Scientist: The target is glutaminase from Leucobacter: MTAERTGAAERAARACAEAAEQLRAAGVPAEALAEYVAPRRVLLWTRPATMRPLGDVWRIGPLLLGGSGELYALGRATRAAERGRPGYQSLSREERREIAAAALRGGYETGTPVNYDAVRIPLGPDESGPDPETPEAPEAPEASGAPRAPGAASADSAAPAGGPLTPSTGSTRRELPVGVADGEFRVRWRAGAPLAGAPTLRDFLAERVELLISPPF

The starting minibinder is: SIEEQIEILQEILGILKKELKKAEKIGGQENSDEINRIAEALGDMIRATERMIDKLEFELAQQQ

Computed backbone of the complex, before any changes:
Amino acid sequence: MTAERTGAAERAARACAEAAEQLRAAGVPAEALAEYVAPRRVLLWTRPATMRPLGDVWRIGPLLLGGSGELYALGRATRAAERGRPGYQSLSREERREIAAAALRGGYETGTPVNYDAVRIPLGPDESGPDPETPEAPEAPEASGAPRAPGAASADSAAPAGGPLTPSTGSTRRELPVGVADGEFRVRWRAGAPLAGAPTLRDFLAERVELLISPPF
Amino acid sequence: SIEEQIEILQEILGILKKELKKAEKIGGQENSDEINRIAEALGDMIRATERMIDKLEFELAQQQ
């Protein structure tokens, strides 16, 4: 681990800002980005779902790039629309119609494509996001060495505390398409791929931006 | 019809996802640029297919 981590973050952020400026200067169309705000019960009524606009982004493979170089993992998309009459049979179609209506309530015109559920990708330690402190804890004797074993000195079963509470079935976290390897921010070739040997964020953006500006026909 | 087109695209989406899983499995065993490029292309096609489905769903809703 070198000072390259700080330099890598700066290089990545610069690459994002430069890509955004190139796309803007070339007049590449952007898409809306919004935060989905779920419906909420308030006493005797329900506040309906809506979307809170977050500005415009360009879609670049698995990424969204904001006008100031903000980087997101691509989420879902909808088109703003009136919900229409309830008559469809599919639950997933009902959900999509509800989301389209939320985009309309968020102020988007009918037919406008809106990206939502995007995940911000932190690009540097300024994000106070590099909580790699977790790995540092292992160098210290595990805090689990704490003698707070239930059943006290019987000791042999001090470990069964994990058994009944391991229902991680509710996990819906998505792996981010960008990470750090070999001193650089890199874009995974696909979900689950190793970062080693993957293109750097800078190279990925440069290639994709050029394609967006000058699409091959 | 629009509904038929959506069904066809959803079937295509399923095929693309299966092919992506195959490429991911091979790529996990072999780190070749060729397989990685194929996986990237499949990902792009999946995302494009999802966008086409969303557009057709919008058009279907407008028929009402």

Colleague: Every structure here, and every verdict on binding, is computed rather than measured.

Scientist: Would a variant with N36W, R37H and D54W be a stronger or a weaker candidate for binding the target?

Colleague: Weaker, by prediction. All three swaps put aromatic rings at polar positions in the binder's second helix. Neither the start nor this variant settles into a reliable pose, so contacts can't explain the difference. The start remains the current lead.

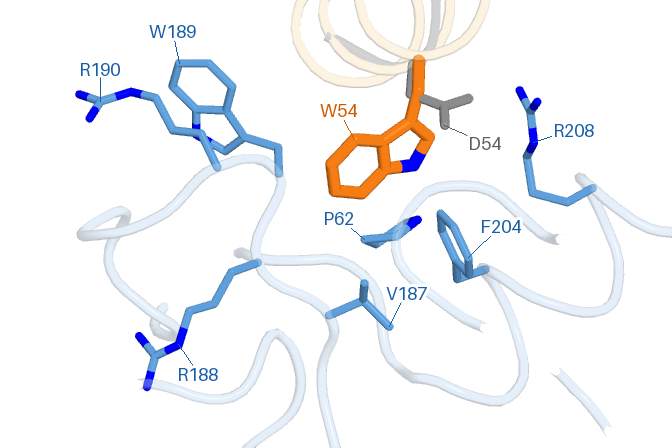
D54W near target Trp189, Phe204 and Arg208, with the old binder laid onto the new pose, the old side chain gray, the new one orange and target residues blue. Throughout, dashed lines are the polar contacts of just the one model drawn; the description keeps to bonds found in a majority of the models.

Scientist: Tell me what R37M, R47G and Q64D together do to affinity.

Colleague: They're predicted to lower it. The second helix loses two arginines and the binder's tail gains an acid. Glycine can also loosen a helix, but with the placement still uncertain, I can't blame any one swap. We stay with the start.

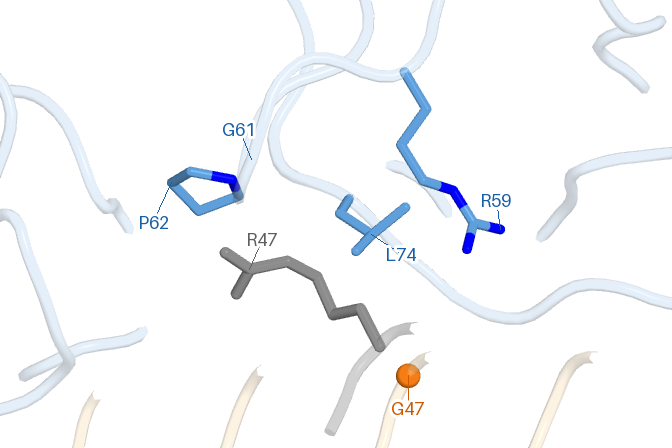
R47G with target Arg59, Gly61, Pro62 and Leu74.

Scientist: Before I put N31P on the order sheet, does it hurt binding?

Colleague: No, it's predicted to help a great deal. The binder now takes a defined pose, although Pro31, in the loop between its helices, makes no consistent contact with the target. Proline restricts the backbone far more than asparagine does, so it may steady the turn into the second helix. This variant becomes the current lead.

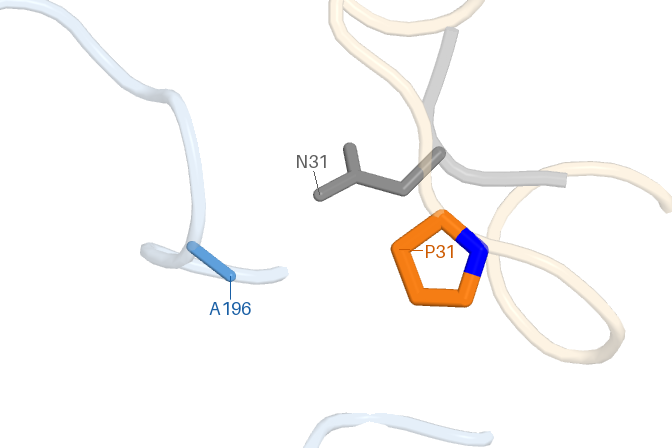
N31P with target Ala196.

Scientist: Would adding D33K make a stronger or a weaker candidate?

Colleague: Stronger, the predictions suggest. Binder position 33 lies early in the second helix, and aspartate and lysine both just graze target Gly197, so the contacts don't account for the gain. Reversing the charge might ease repulsion among the binder's nearby acids. The current lead now carries N31P and D33K.

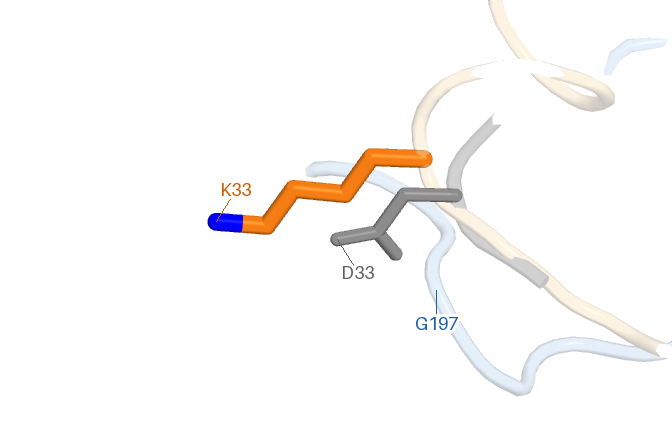
D33K with target Gly197.

Scientist: What do N36L, R47F and R51K do to affinity?

Colleague: They lower it sharply in the prediction, and the pose becomes uncertain. All three sit in the second helix. In the current lead, binder Asn36 hydrogen-bonds to the backbone of target Ala196 and Gly197, binder Arg47 does the same with target Gly61, and binder Arg51 forms a salt bridge with target Glu31. Leucine and phenylalanine side chains can't make those hydrogen bonds, which may contribute, but this variant doesn't separate the swaps.

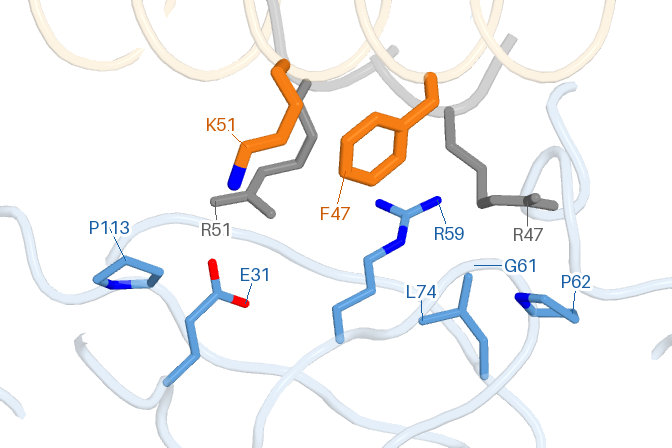
R47F and R51K with target Glu31, Arg59, Gly61, Pro62 and Leu74.

Scientist: Before I order R51A alone, does it hurt binding?

Colleague: Yes, predicted binding suffers badly. Besides pairing with target Glu31, binder Arg51 lies against target Arg59, despite the positive charge there and on nearby target Arg79. Alanine is short and neutral and keeps no lasting contact, which probably explains the drop. Farther along the helix, binder Glu57 also loses its salt bridge to target Arg93.

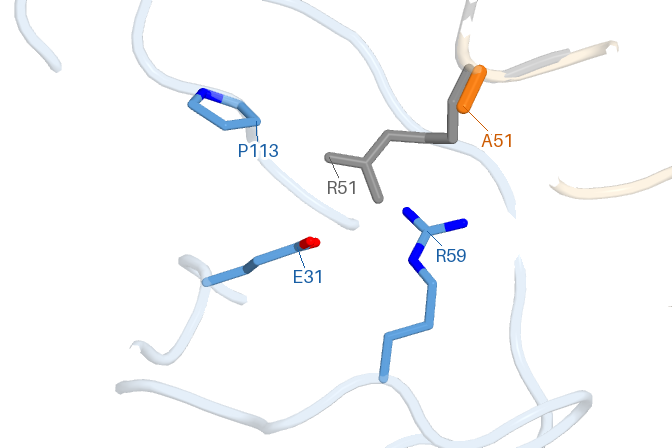
R51A with target Glu31, Arg59 and Pro113.

Scientist: Would R51K by itself be a stronger or a weaker candidate?

Colleague: Much weaker, as modelled. Lysine keeps the salt bridge to target Glu31 and stays near the charge of target Arg59, but no longer rests against that residue. The bridge from binder Glu57 goes again too. Taken with the alanine result, this suggests that charge alone isn't enough. Arginine's flat guanidinium group can stack against another arginine, and that shape may matter here. Arg51 stays.

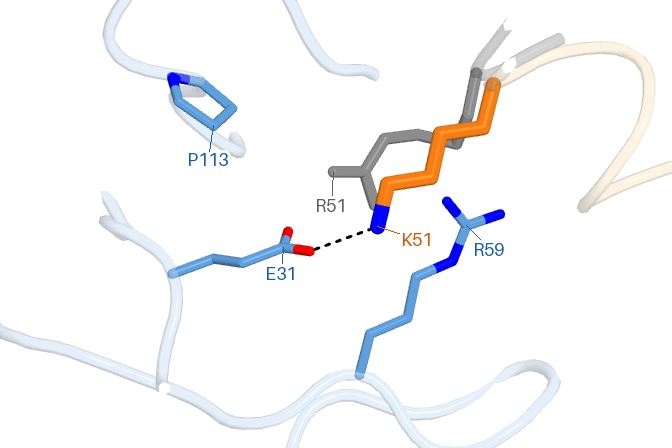
R51K with target Glu31, Arg59 and Pro113.

Scientist: Tell me what L20Q does to affinity.

Colleague: It leaves predicted affinity about where it is. Leu20, in the binder's first helix, leans on target Trp189, and glutamine does so too. A polar side chain of similar size apparently covers this part of the ring adequately. With no clear gain, the current lead keeps leucine.

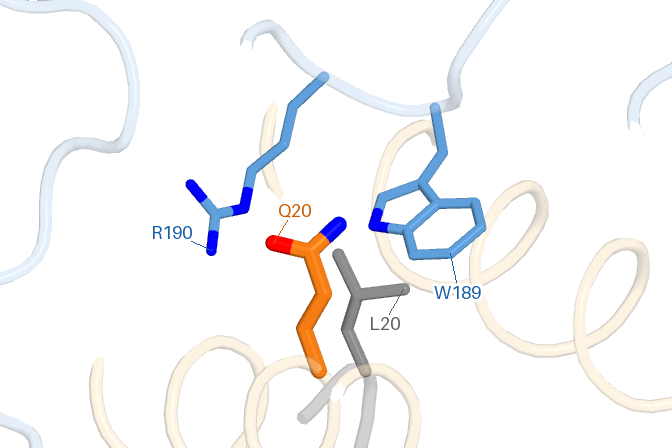
L20Q with target Trp189 and Arg190.

Scientist: If I order R37H on its own, should I expect binding to suffer?

Colleague: Yes, it's predicted to weaken. Arg37 reaches from the binder's second helix to form a salt bridge with Glu207 on a target helix. Histidine is shorter and mostly uncharged, and it finds no stable partner, so the missing bridge is the likely cost. Binder Arg51 also ends up clear of the like charge on target Arg79, but any relief evidently falls short.

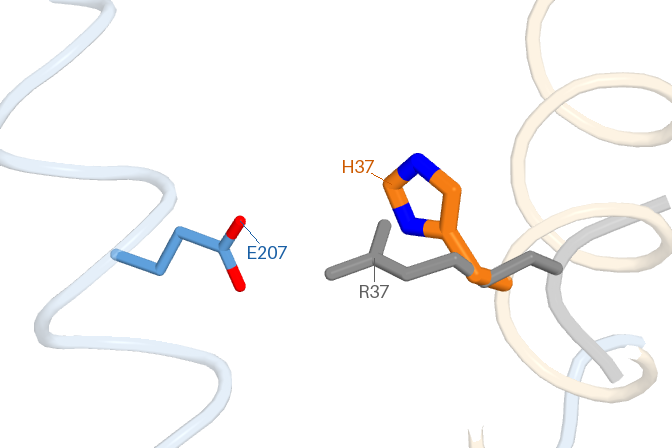
R37H with target Glu207.

Scientist: Would E24R, N36E and R47K together make a stronger or a weaker candidate?

Colleague: Far weaker by prediction, with no dependable pose. In the current lead, Glu24 in the binder's first helix lies against target Trp189 and pairs with target Arg190. This variant reverses that charge while replacing binder Asn36 and Arg47, which both bond to the target's backbone. Glutamate can't donate hydrogen bonds as asparagine does, and lysine has less reach than arginine, so any of the three could contribute.

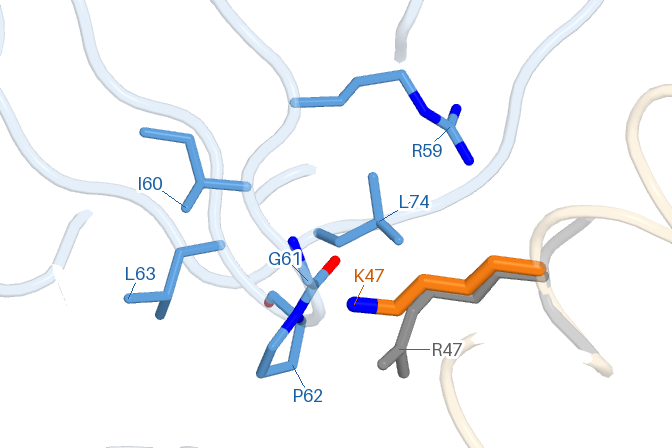
R47K with target Arg59, Gly61, Pro62 and Leu74, the variant laid onto the earlier design's pose.

Scientist: What does A61K do to affinity?

Colleague: It lowers the computed affinity a lot. Ala61, near the end of the binder's second helix, only brushes target Arg97. Lysine gains a hydrogen bond to the backbone of target Glu82, but brings a positive charge close to Arg97, and the bridge between binder Glu57 and target Arg93 disappears. Repulsion in this arginine-rich patch plausibly outweighs the new bond, so alanine stays.

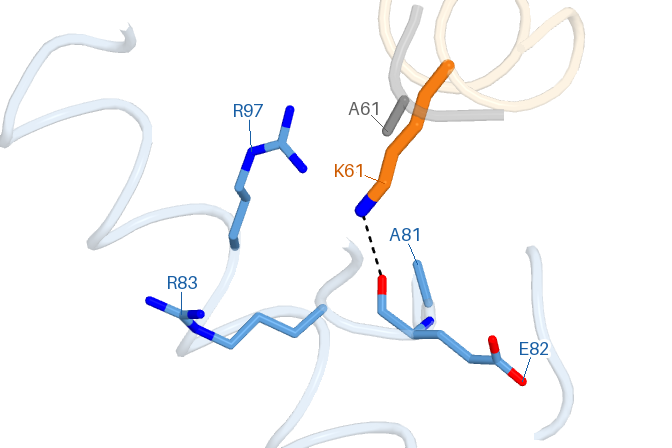
A61K with target Ala81, Glu82, Arg83 and Arg97.

Scientist: Before L60E goes on the order sheet, does it hurt binding?

Colleague: No, it's predicted to be essentially neutral. Leu60, also late in the binder's second helix, hardly reaches target Arg93, whereas glutamate forms a salt bridge with it. An exposed charge pair may only just repay the cost of shedding water, which could be why the added contact brings no clear benefit. The current lead is unchanged.

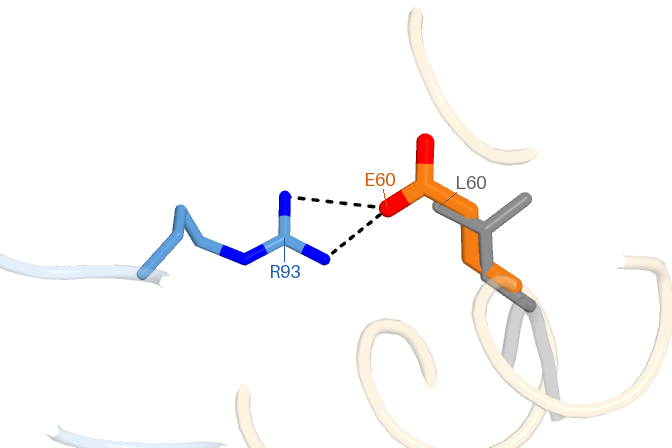
L60E with target Arg93.

Scientist: Would the R47Y variant be stronger or weaker?

Colleague: Much weaker, according to the prediction. Binder Arg47 hydrogen-bonds to the backbone of target Gly61 and nestles against that residue, Pro62 and Leu74. Tyrosine keeps only the Leu74 contact. Elsewhere, binder Leu20 and Ala39 come off target Trp189 while binder Asp44 meets it, and binder Asn36 loses its bond to target Gly197. I infer that arginine's hold on the target loop helps position the whole binder, and that a rigid ring substitutes poorly.

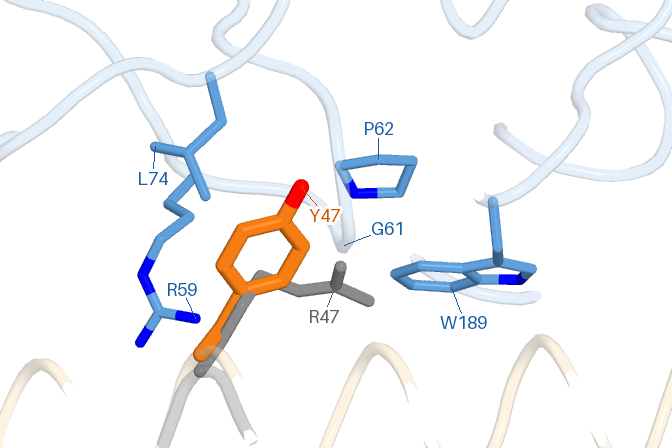
R47Y with target Gly61, Pro62, Leu74 and Trp189.

Scientist: Tell me what E24R alone does to affinity.

Colleague: It lowers predicted affinity steeply, and the binder can no longer be placed reliably. Binder Glu24 offers both a contact with target Trp189 and a negative partner for target Arg190. Arginine would face that partner with a like charge, probably turning attraction into repulsion. This swap is enough for a large loss, though that doesn't clear N36E or R47K in the earlier combination.

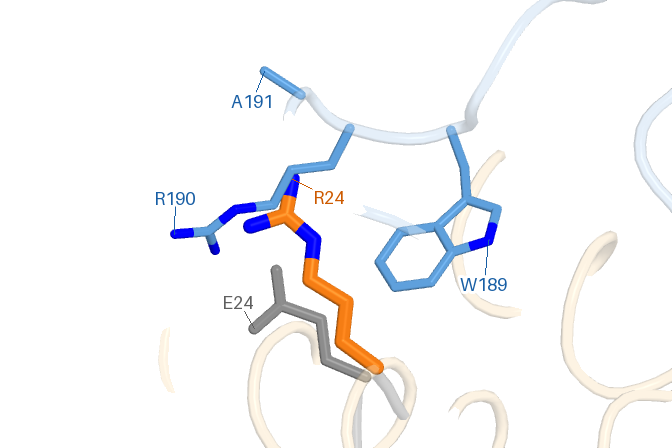
E24R with target Trp189, Arg190 and Ala191, the variant laid onto the earlier design's pose.

Scientist: Before I order K17Q, A39L and E40F together, do they hurt binding?

Colleague: No, they're predicted to help. Binder position 17, in the first helix, has no lasting target contact as either lysine or glutamine. In the second helix, Leu39 meets target Trp189 as alanine did, with a larger nonpolar side chain. Binder Glu40 rested only on Trp189, while Phe40 fits among target Pro62, Val187, Arg188, Trp189, Pro199 and Phe204.

That largely hydrophobic patch should suit an aromatic ring better than an acid, but no variant isolates E40F, so the credit belongs to the set. The gain comes even though binder Arg47 stops touching target Pro62 and Leu74 and binder Glu57 loses target Arg93, so losing that bridge may not be what set the earlier variants back. All three swaps join the current lead.

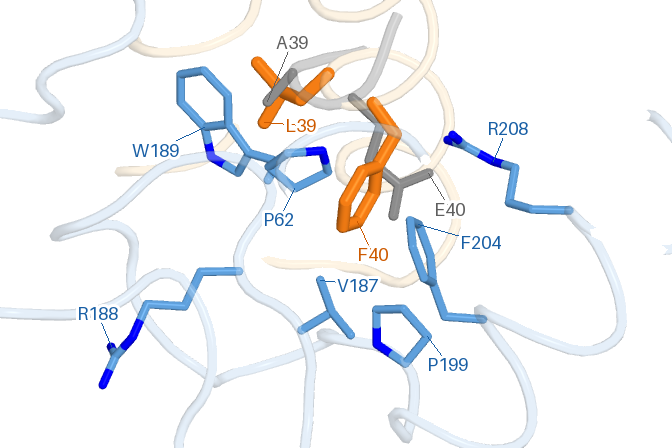
E40F and A39L with target Pro62, Val187, Trp189, Pro199 and Phe204.

Scientist: Would adding D44K make a stronger or a weaker candidate?

Colleague: Far weaker, the prediction says. Asp44, midway along the binder's second helix, forms a salt bridge with target Arg208. With lysine there, no trustworthy pose emerges. The likely reason is that a positive charge now faces the arginine the acid used to attract. The current lead keeps Asp44.

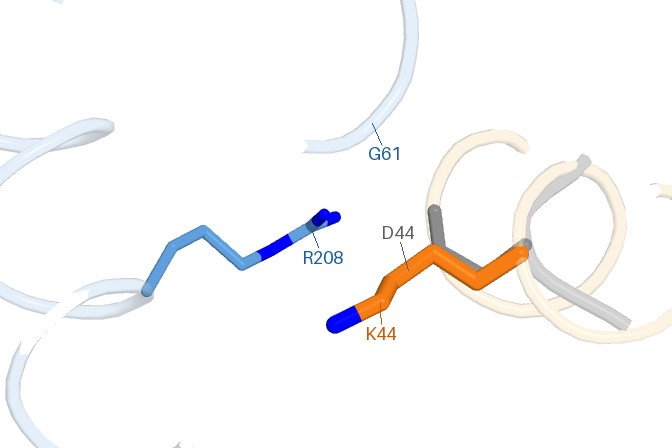
D44K with target Gly61 and Arg208, the variant laid onto the earlier design's pose.

Scientist: Which variant ranks best overall?

Colleague: The one carrying K17Q, N31P, D33K, A39L and E40F. Its predicted binding is far better than the start's, and its interface is modelled with confidence. Its sequence is: SIEEQIEILQEILGILQKELKKAEKIGGQEPSKEINRILFALGDMIRATERMIDKLEFELAQQQ

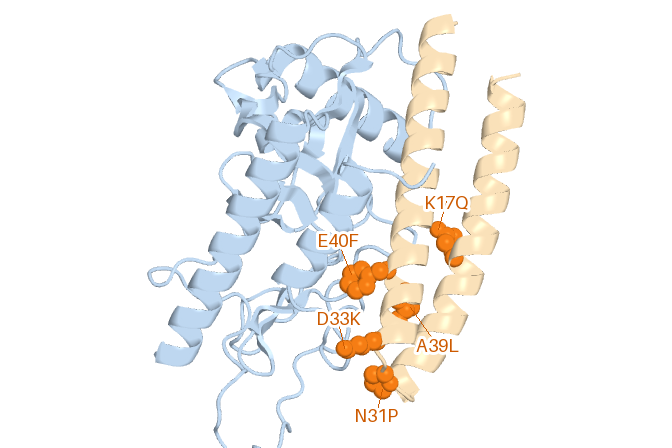
The whole final complex, with the target pale blue, the binder pale orange and side chains that differ from the start as orange spheres.

Scientist: So what does this target want from a binder?

Colleague: The predictions favor a nonpolar core around target Trp189, with polar anchors beside it. Binder Phe40 fills the hydrophobic patch while Leu39 and Leu20 flank the tryptophan, though the evidence for Phe40 and Leu39 comes from a combined variant, and position 20 also accepts glutamine. They favor matched charges: binder Glu24 with target Arg190, binder Asp44 with target Arg208, and binder Arg37 with target Glu207.

Arginine is preferred at binder position 47, for the backbone of target Gly61, and at 51, for target Glu31 and Arg59. Binder Asn36 bonds to the target's backbone, and binder Lys55 and Phe58 lie against target Arg79, but none of these three is tested alone. Proline at binder position 31 and lysine at 33 help with little direct contact, although Pro31 does meet target Ala196 in the best variant.

The predictions argue against positive charges at binder positions 24, 44 and 61, histidine at 37, tyrosine at 47, and alanine or even lysine at 51. Nor do they reward every new hydrogen bond or salt bridge, so weigh each added contact against the charges around it.